# Side-chain swaps in a nanobody against a Hyphomicrobiales GTP-binding protein

The target was a GTP-binding protein from Hyphomicrobiales, or possibly one domain of it. The modelled site combined a helical face with nearby loops and a strand residue.

Target sequence: MLAFDEPLDWMAVTHWLAHLRNARGQDLLRVKGILNLRDEPAPIVIHGVHHVFHPPVALSGWPDSDRRSRIVFITRGILRAEVLELWQAVRAAA

Starting nanobody (VHH) sequence: EVQLVESGGGLVQPGGSLRLSCAASGFTFSFYFMAWFRQAPGKEREFVAESANVLFTKYGASVVGRFTMSRDDSKNTVYLQMNSLRAEDTAVYYCAARRIGSSRRRPDYWGQGTLVTVSS

Folding the sequences together gives this model.
Amino acid sequence: MLAFDEPLDWMAVTHWLAHLRNARGQDLLRVKGILNLRDEPAPIVIHGVHHVFHPPVALSGWPDSDRRSRIVFITRGILRAEVLELWQAVRAAA
Amino acid sequence: EVQLVESGGGLVQPGGSLRLSCAASGFTFSFYFMAWFRQAPGKEREFVAESANVLFTKYGASVVGRFTMSRDDSKNTVYLQMNSLRAEDTAVYYCAARRIGSSRRRPDYWGQGTLVTVSS
């Protein structure tokens, strides 16, 4: 599980996940997350199964006081460091 | 100031193809689901497709496998590629926009529509 203290930029998140799917899609088995997005007060839920991502869903409110973005990846051989390096690269290019 | 302008409608024979476009302005495009709906004469408006980006796309059951939605964020434009058209695809096709954070499923904005007629 990855957690982020700062609100995330929506386009950066979508770019990041698209790159992961394109590069390692066969090893990216499940993605599930609740996002605190910059300039969006509602929590946004994302869900991907294999290479297919469902449309995001807005919740009416945060489920608890922890408002950090939290994303769970279930993978075959993708390291935490690989996922984070790609995130940092996408953010730097933004 | 928000505008959604559809184009590309016309007359096409069954089995043919047609590509619709919708140019958007007046809002931050990346925060909006863009969608296509259609309305045949005497029928209720029907969901066709919805996309937040190429990653998050959903299709109506009646068009899955035949229609492909895409979007170009650099041009604030979405497209609907319609293949294997049938007479029942005849309708006015509407572009619509809904903000990602909205708890409602109804679009916030609608275009004026473009007519697609599938006829011999």

On the target, the helical part ran from Trp10 to Arg21, and the strand supplied Ile44. One loop carried the acidic Asp39 and Glu40, and another the rings of Phe53, His54, Pro55 and Pro56. Numbering is sequential along each chain and follows no antibody scheme.

All structures and binding effects described here were computed, and none was measured. Each candidate was made by swapping binder residues in the best design so far, called the parent, and was compared with it.

## The binder's CDR loops and target Trp10

Candidate 1 combined phenylalanine 56 to tyrosine in CDR2 with serine 103 to alanine in CDR3, and predicted affinity increased greatly. Binder Phe56 had lain against target Trp10, Ile46 and Phe53 through Pro56, whereas Tyr56 kept only His54 and Pro55. Binder Phe31 gained target Trp10, and binder Val54 gained target Thr14 and His15. Position 103 had no lasting contact in either form. The added hydroxyl may have favored a different seating of CDR2, although the swaps were not separated. Both were carried forward.

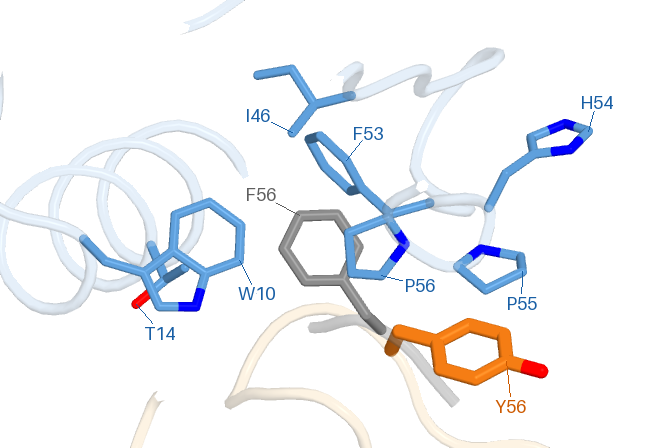
Phenylalanine 56 to tyrosine, with the old side chain gray, the new one orange, and target residues including Trp10, His54 and Pro55 blue. These views use one predicted model apiece and draw its polar contacts as dashes; a bond that most other predictions lack is treated as absent in the text.

Candidate 2, phenylalanine 31 to glycine in CDR1, was much less likely to bind, by the model. The phenyl ring had rested against target Trp10, Asp39 and Glu40, while glycine only grazed Trp10. Removing the side chain probably uncovered nonpolar surface, and a new contact between binder Asn53 and target Trp10 did not compensate.

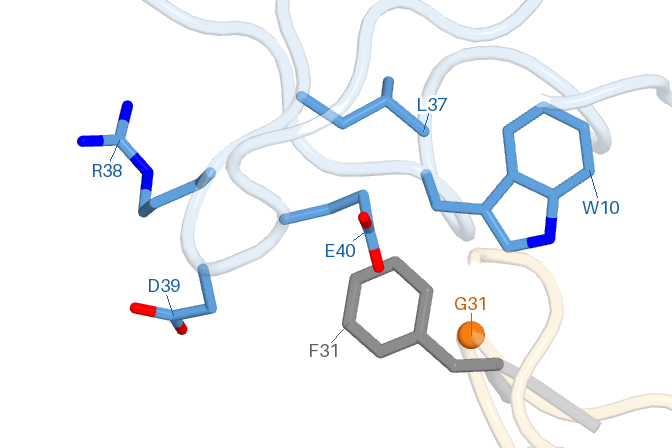
Phenylalanine 31 to glycine, beside target Trp10 and Leu37 through Glu40.

Swapping leucine 55 to tyrosine in CDR2, in candidate 3, sharply decreased predicted affinity. Leucine had nestled among target Thr14, Leu17, Ala18 and Phe53, with its backbone hydrogen-bonded to Arg21. The variant could not be placed reliably, so it is only an inference that a longer, polar-tipped ring fitted this largely nonpolar patch poorly.

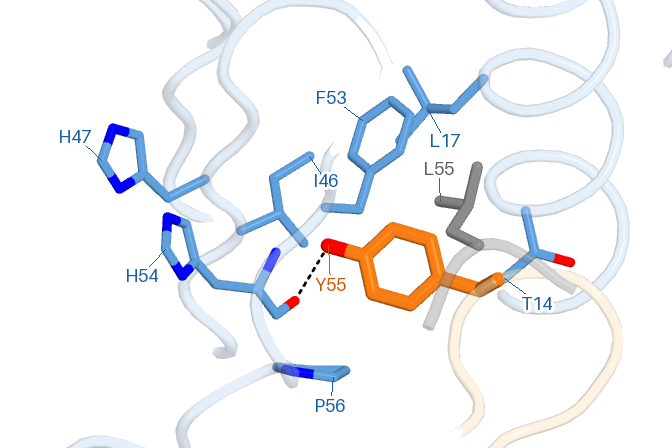
Leucine 55 to tyrosine, near target Thr14, Leu17 and Phe53.

Candidate 4 paired asparagine 53 to aspartate with glycine 101 to leucine, and the model rated it far less likely to bind. In the parent, binder Asn53 lay against target Thr14, and binder Gly101 brushed target Ala58. No dependable pose emerged to distinguish the effect of new charge in CDR2 from that of new bulk in CDR3.

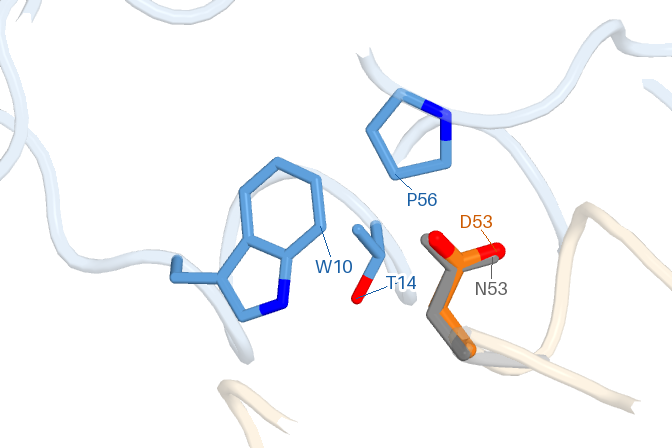
Asparagine 53 to aspartate, with target Trp10, Thr14 and Pro56.

With glycine 101 to tryptophan, candidate 5 decreased in predicted affinity. Where glycine had hardly reached the target, the indole met Trp10, Leu37, Glu40, Ile44 and Pro56 through Ala58, and hydrogen-bonded to Glu40. Binder Tyr56 also gained target Phe53 and a hydrogen bond to the His54 backbone. However, binder Phe33 and Ala52 lost target Pro56, and binder Ile100 lost target Ile44. The large ring may have won its contacts by displacing more useful ones.

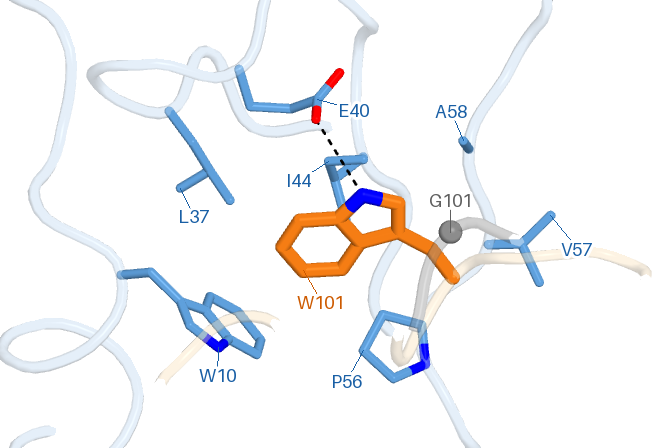
Glycine 101 to tryptophan, with the old binder laid onto the new pose, near target Trp10, Glu40, Ile44 and Ala58.

## CDR1, CDR2 and the target's Phe53–Pro56 loop

Candidate 6 carried phenylalanine 33 to tyrosine and tyrosine 56 to isoleucine, which together made binding much less likely in the model. Binder Phe33 had covered target Pro55 and Pro56, and binder Tyr56 had met target His54 and Pro55. Aromatic faces sit well against proline, and either swap could have disturbed that arrangement, but the new pose was too uncertain to tell.

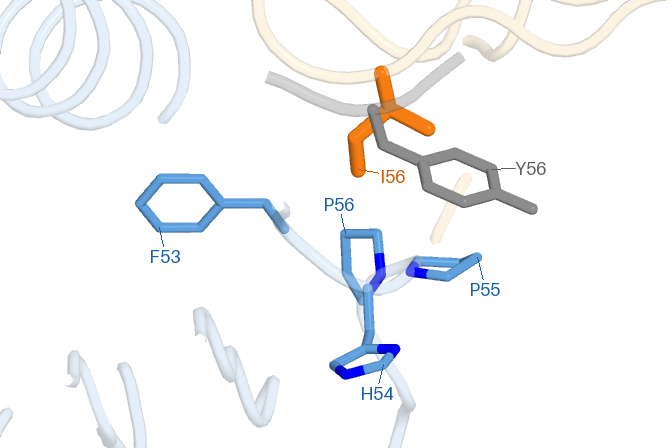
Tyrosine 56 to isoleucine, beside target Phe53 through Pro56.

In candidate 7, phenylalanine 31 to leucine and leucine 55 to phenylalanine lowered predicted affinity. Binder Leu31 kept target Trp10 and Asp39 but not Glu40. Binder Phe55 reached target Trp10 and Pro56 while giving up Ala18 and the backbone hydrogen bond to Arg21. Binder Phe33, Val54 and Tyr56 lost target Pro55, His15 and His54, respectively, although binder Arg99 gained a hydrogen bond to the target Asp39 backbone. These changes suggested that CDR2 had shifted, without establishing which swap was responsible.

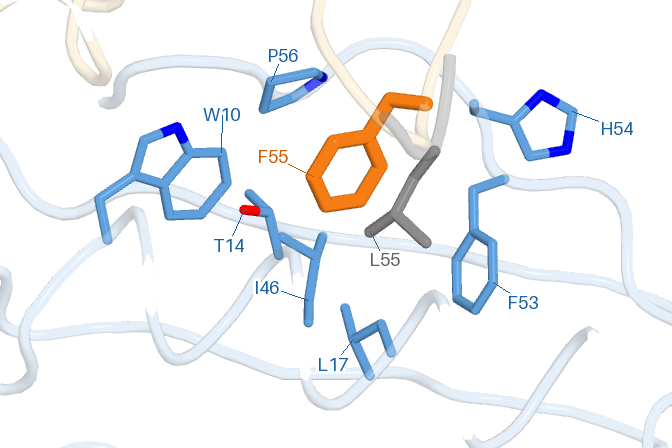
Leucine 55 to phenylalanine, near target Trp10, Thr14, Leu17 and Phe53.

Tyrosine 56 to methionine and glycine 101 to leucine gave candidate 8 a steep decrease in predicted affinity. The pair replaced the ring beside target His54 and Pro55 with a flexible chain and added bulk near target Ala58. Without a trustworthy pose, contacts could not explain the result.

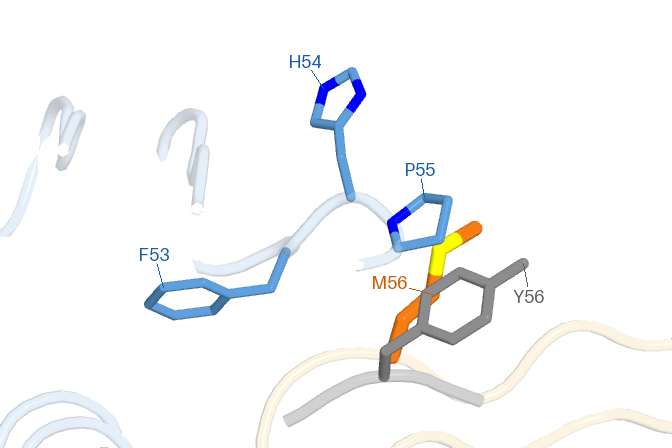
Tyrosine 56 to methionine, with the variant laid onto the parent's pose, beside target Phe53, His54 and Pro55.

Candidate 9, with phenylalanine 31 to arginine and tyrosine 56 to phenylalanine, was modelled as far less likely to bind. Binder Arg31 hydrogen-bonded to the backbone of target Arg38, but lost the contacts with Trp10, Asp39 and Glu40 and formed no salt bridge. Binder Phe56 left target Pro55 and spread onto Trp10, Thr14, Phe53 and Pro56. Binder Asn53 gained a hydrogen bond to target Thr14, while binder Ala52 lost target Pro56 and binder Val54 lost target Thr14 and His15. This partly reversed the rearrangement in candidate 1.

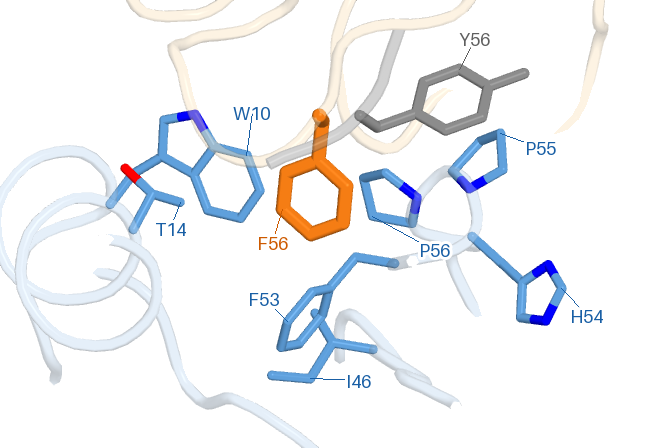
Tyrosine 56 to phenylalanine, among target Trp10, Thr14 and Phe53 through Pro56.

Candidate 10 introduced alanine 52 to methionine and lysine 58 to glutamate, and predicted affinity increased. Binder Ala52 had touched only target Pro56, whereas the longer methionine also reached Trp10, plausibly filling nonpolar space between them. Binder Ser30 lost target Met11. Binder position 58 made no persistent contact before or after, but an effect of its charge reversal could not be excluded. This candidate became the parent.

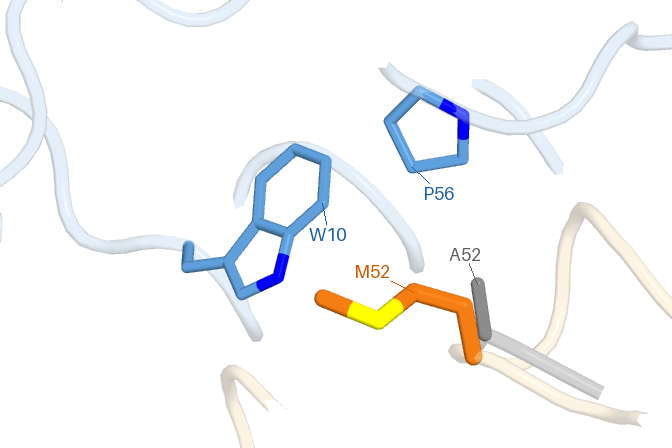
Alanine 52 to methionine, with target Trp10 and Pro56.

## CDR3 and the surroundings of target Trp10

Arginine 104 to serine in CDR3 left candidate 11 about as likely to bind as the parent, by the model. Neither side chain engaged the target steadily, which was consistent with a position outside the interface. The swap was not kept.

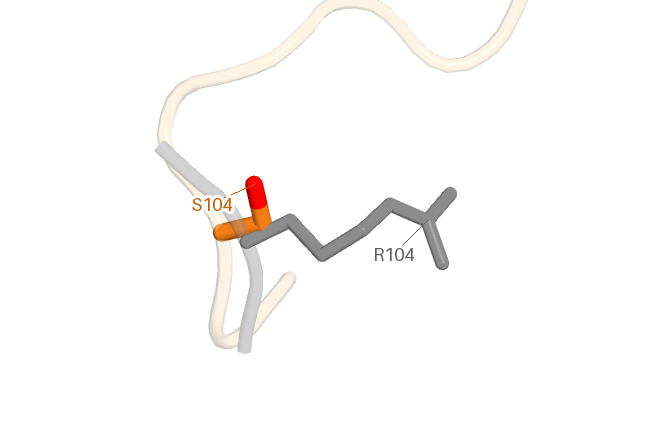
Arginine 104 to serine, with no target residue close enough to be drawn.

Candidate 12 joined phenylalanine 31 to asparagine with tyrosine 56 to phenylalanine, and predicted affinity fell greatly. In this parent, binder Phe31 contacted target Trp10, Leu37, Asp39 and Glu40, whereas the small, polar asparagine only skimmed Trp10, Arg38 and Asp39. Binder Phe56 again moved off target Pro55 and toward Trp10. Binder Ser30 lost its backbone hydrogen bond to target Trp10, and binder Phe33 and Met52 lost target Pro55 and Pro56, respectively. Gains by binder Asn53, Leu55 and Ile100 evidently did not offset this.

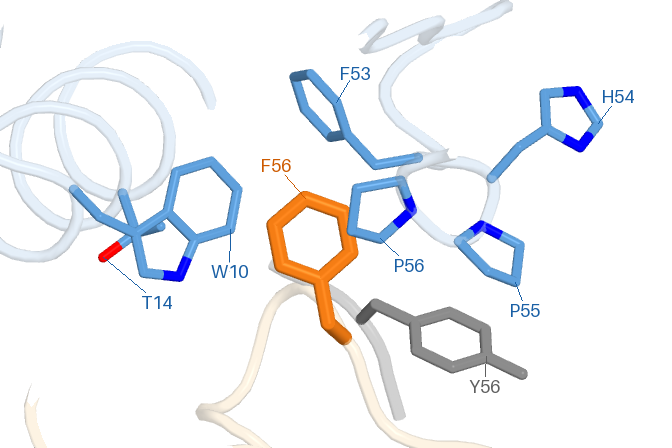
Tyrosine 56 to phenylalanine, near target Trp10, Thr14, His54 and Pro55.

For candidate 13, serine 30 to leucine and phenylalanine 31 to methionine made binding less likely in the model. Binder Leu30 kept the backbone hydrogen bond to target Trp10 and lay against Trp10 and Met11. Binder Met31 retained target Trp10 and Glu40 but not Leu37 or Asp39. Binder Arg99 gained the hydrogen bond to the target Asp39 backbone, and binder Tyr56 lost target His54. That loss may have mattered, but neither swap was tested alone.

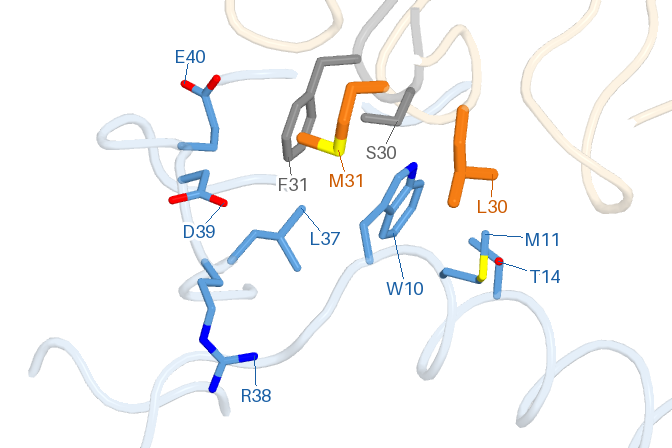
Serine 30 to leucine and phenylalanine 31 to methionine, near target Trp10, Met11 and Glu40.

Candidate 14, tyrosine 56 to phenylalanine with isoleucine 100 to leucine, showed a large decrease in predicted affinity. Binder Phe56 added target Trp10, Phe53 and Pro56 to its contacts, and binder Leu100 exchanged target Val57 for Trp10 while keeping Ile44 and Pro56. Binder Ser30 regained target Met11, but binder Met52 lost target Pro56 and binder Val54 lost target Thr14. Every return to phenylalanine had thus fared poorly, each with a different accompanying swap, which suggested a preference for tyrosine without isolating it.

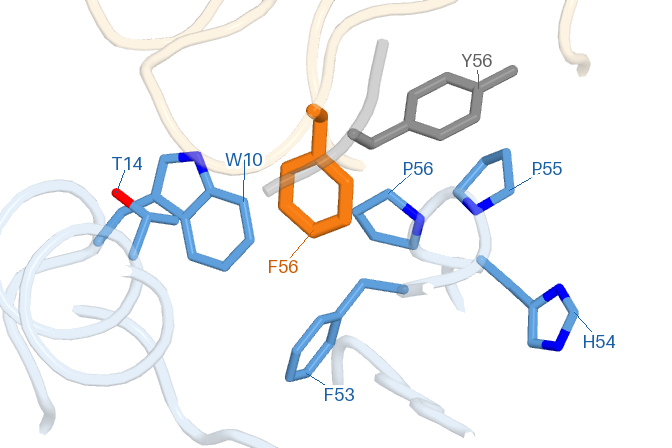
Tyrosine 56 to phenylalanine, beside target Trp10, Phe53 and Pro56.

Candidate 15 carried phenylalanine 31 to leucine alone and was more likely to bind, by the model. Leucine kept target Trp10 and released Leu37, Asp39 and Glu40. Hydrogen bonds appeared from binder Arg99 to the target Asp39 backbone and from binder Asn53 to target Thr14. Binder Ser30 regained target Met11, while binder Val54 and Leu55 lost target Thr14 and Ala18, respectively. A compact, branched side chain may have covered the tryptophan while letting its neighbours settle. The swap was carried forward, and it pointed to binder Phe55 as the likelier liability in candidate 7, although the parents differed.

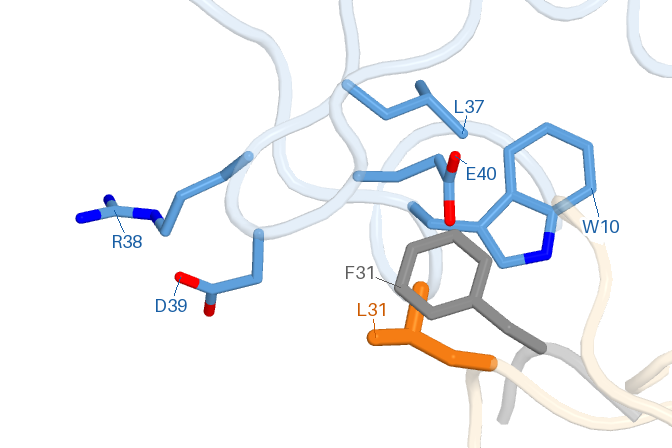
Phenylalanine 31 to leucine, with target Trp10 and Leu37 through Glu40.

With asparagine 53 to isoleucine and tyrosine 56 to aspartate, predicted affinity dropped steeply in candidate 16. Isoleucine could not supply asparagine's side-chain hydrogen bond to target Thr14, and aspartate put a charge in place of the ring beside target His54 and Pro55. Both explanations remained tentative because the model found no reliable arrangement.

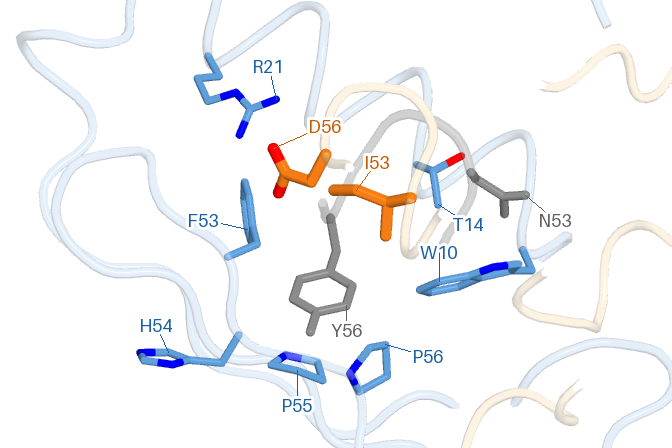
Asparagine 53 to isoleucine and tyrosine 56 to aspartate, near target Thr14, His54 and Pro55.

Methionine 52 to leucine decreased predicted affinity in candidate 17. Both side chains touched target Trp10 and Pro56, so their direct contacts did not explain the difference. Binder Leu55 gained target Ala18 and binder Tyr56 lost target His54, hinting that branching had nudged CDR2. The parent was retained.

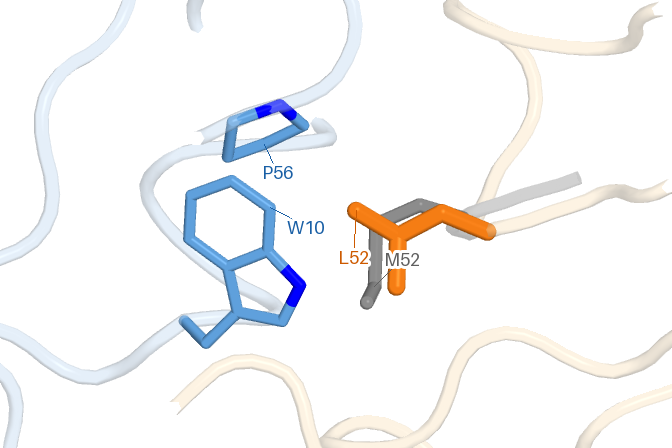
Methionine 52 to leucine, beside target Trp10 and Pro56.

## The interface as a whole

Candidate 15 was the best design overall and was far more likely to bind than the starting nanobody, by the model. Its confidently predicted complex included phenylalanine 31 to leucine, alanine 52 to methionine, phenylalanine 56 to tyrosine, lysine 58 to glutamate and serine 103 to alanine.

Final sequence: EVQLVESGGGLVQPGGSLRLSCAASGFTFSLYFMAWFRQAPGKEREFVAESMNVLYTEYGASVVGRFTMSRDDSKNTVYLQMNSLRAEDTAVYYCAARRIGSARRRPDYWGQGTLVTVSS

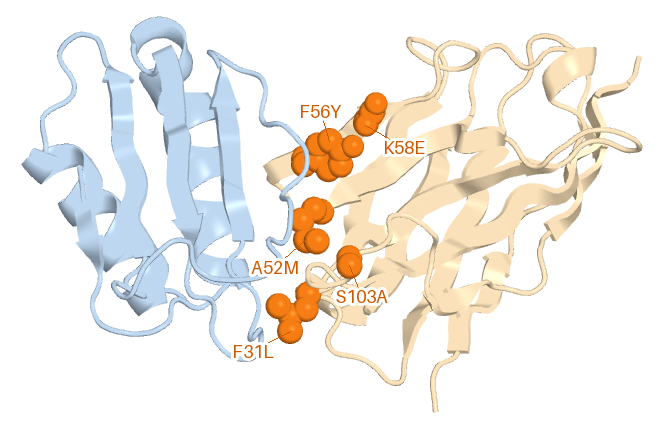
The final complex, with the target pale blue, the binder pale orange, and side chains that differ from the start as orange spheres.

The predictions favored moderately sized nonpolar side chains around target Trp10, supplied by binder Leu31, Met52 and Ile100. They favored aromatic rings along target His54 to Pro56, supplied by binder Phe33 and Tyr56, and leucine at binder position 55 against target Thr14, Leu17 and Phe53.

Polar contacts completed the modelled interface. The backbone of binder Ser30 hydrogen-bonded to target Trp10, the backbones of binder Val54 and Leu55 to target Arg21, and binder Asn53 to target Thr14. Binder Arg99, which was never varied, hydrogen-bonded to the target Asp39 backbone and formed a salt bridge with Glu40.

Single swaps in the binder argued against glycine at 31, leucine at 52, tyrosine at 55 and tryptophan at 101. Paired swaps argued, less directly, against polar residues at 31 and against replacing Asn53 or Tyr56. In general, the predictions favored side chains that fitted alongside their neighbours over those that merely touched more of the target.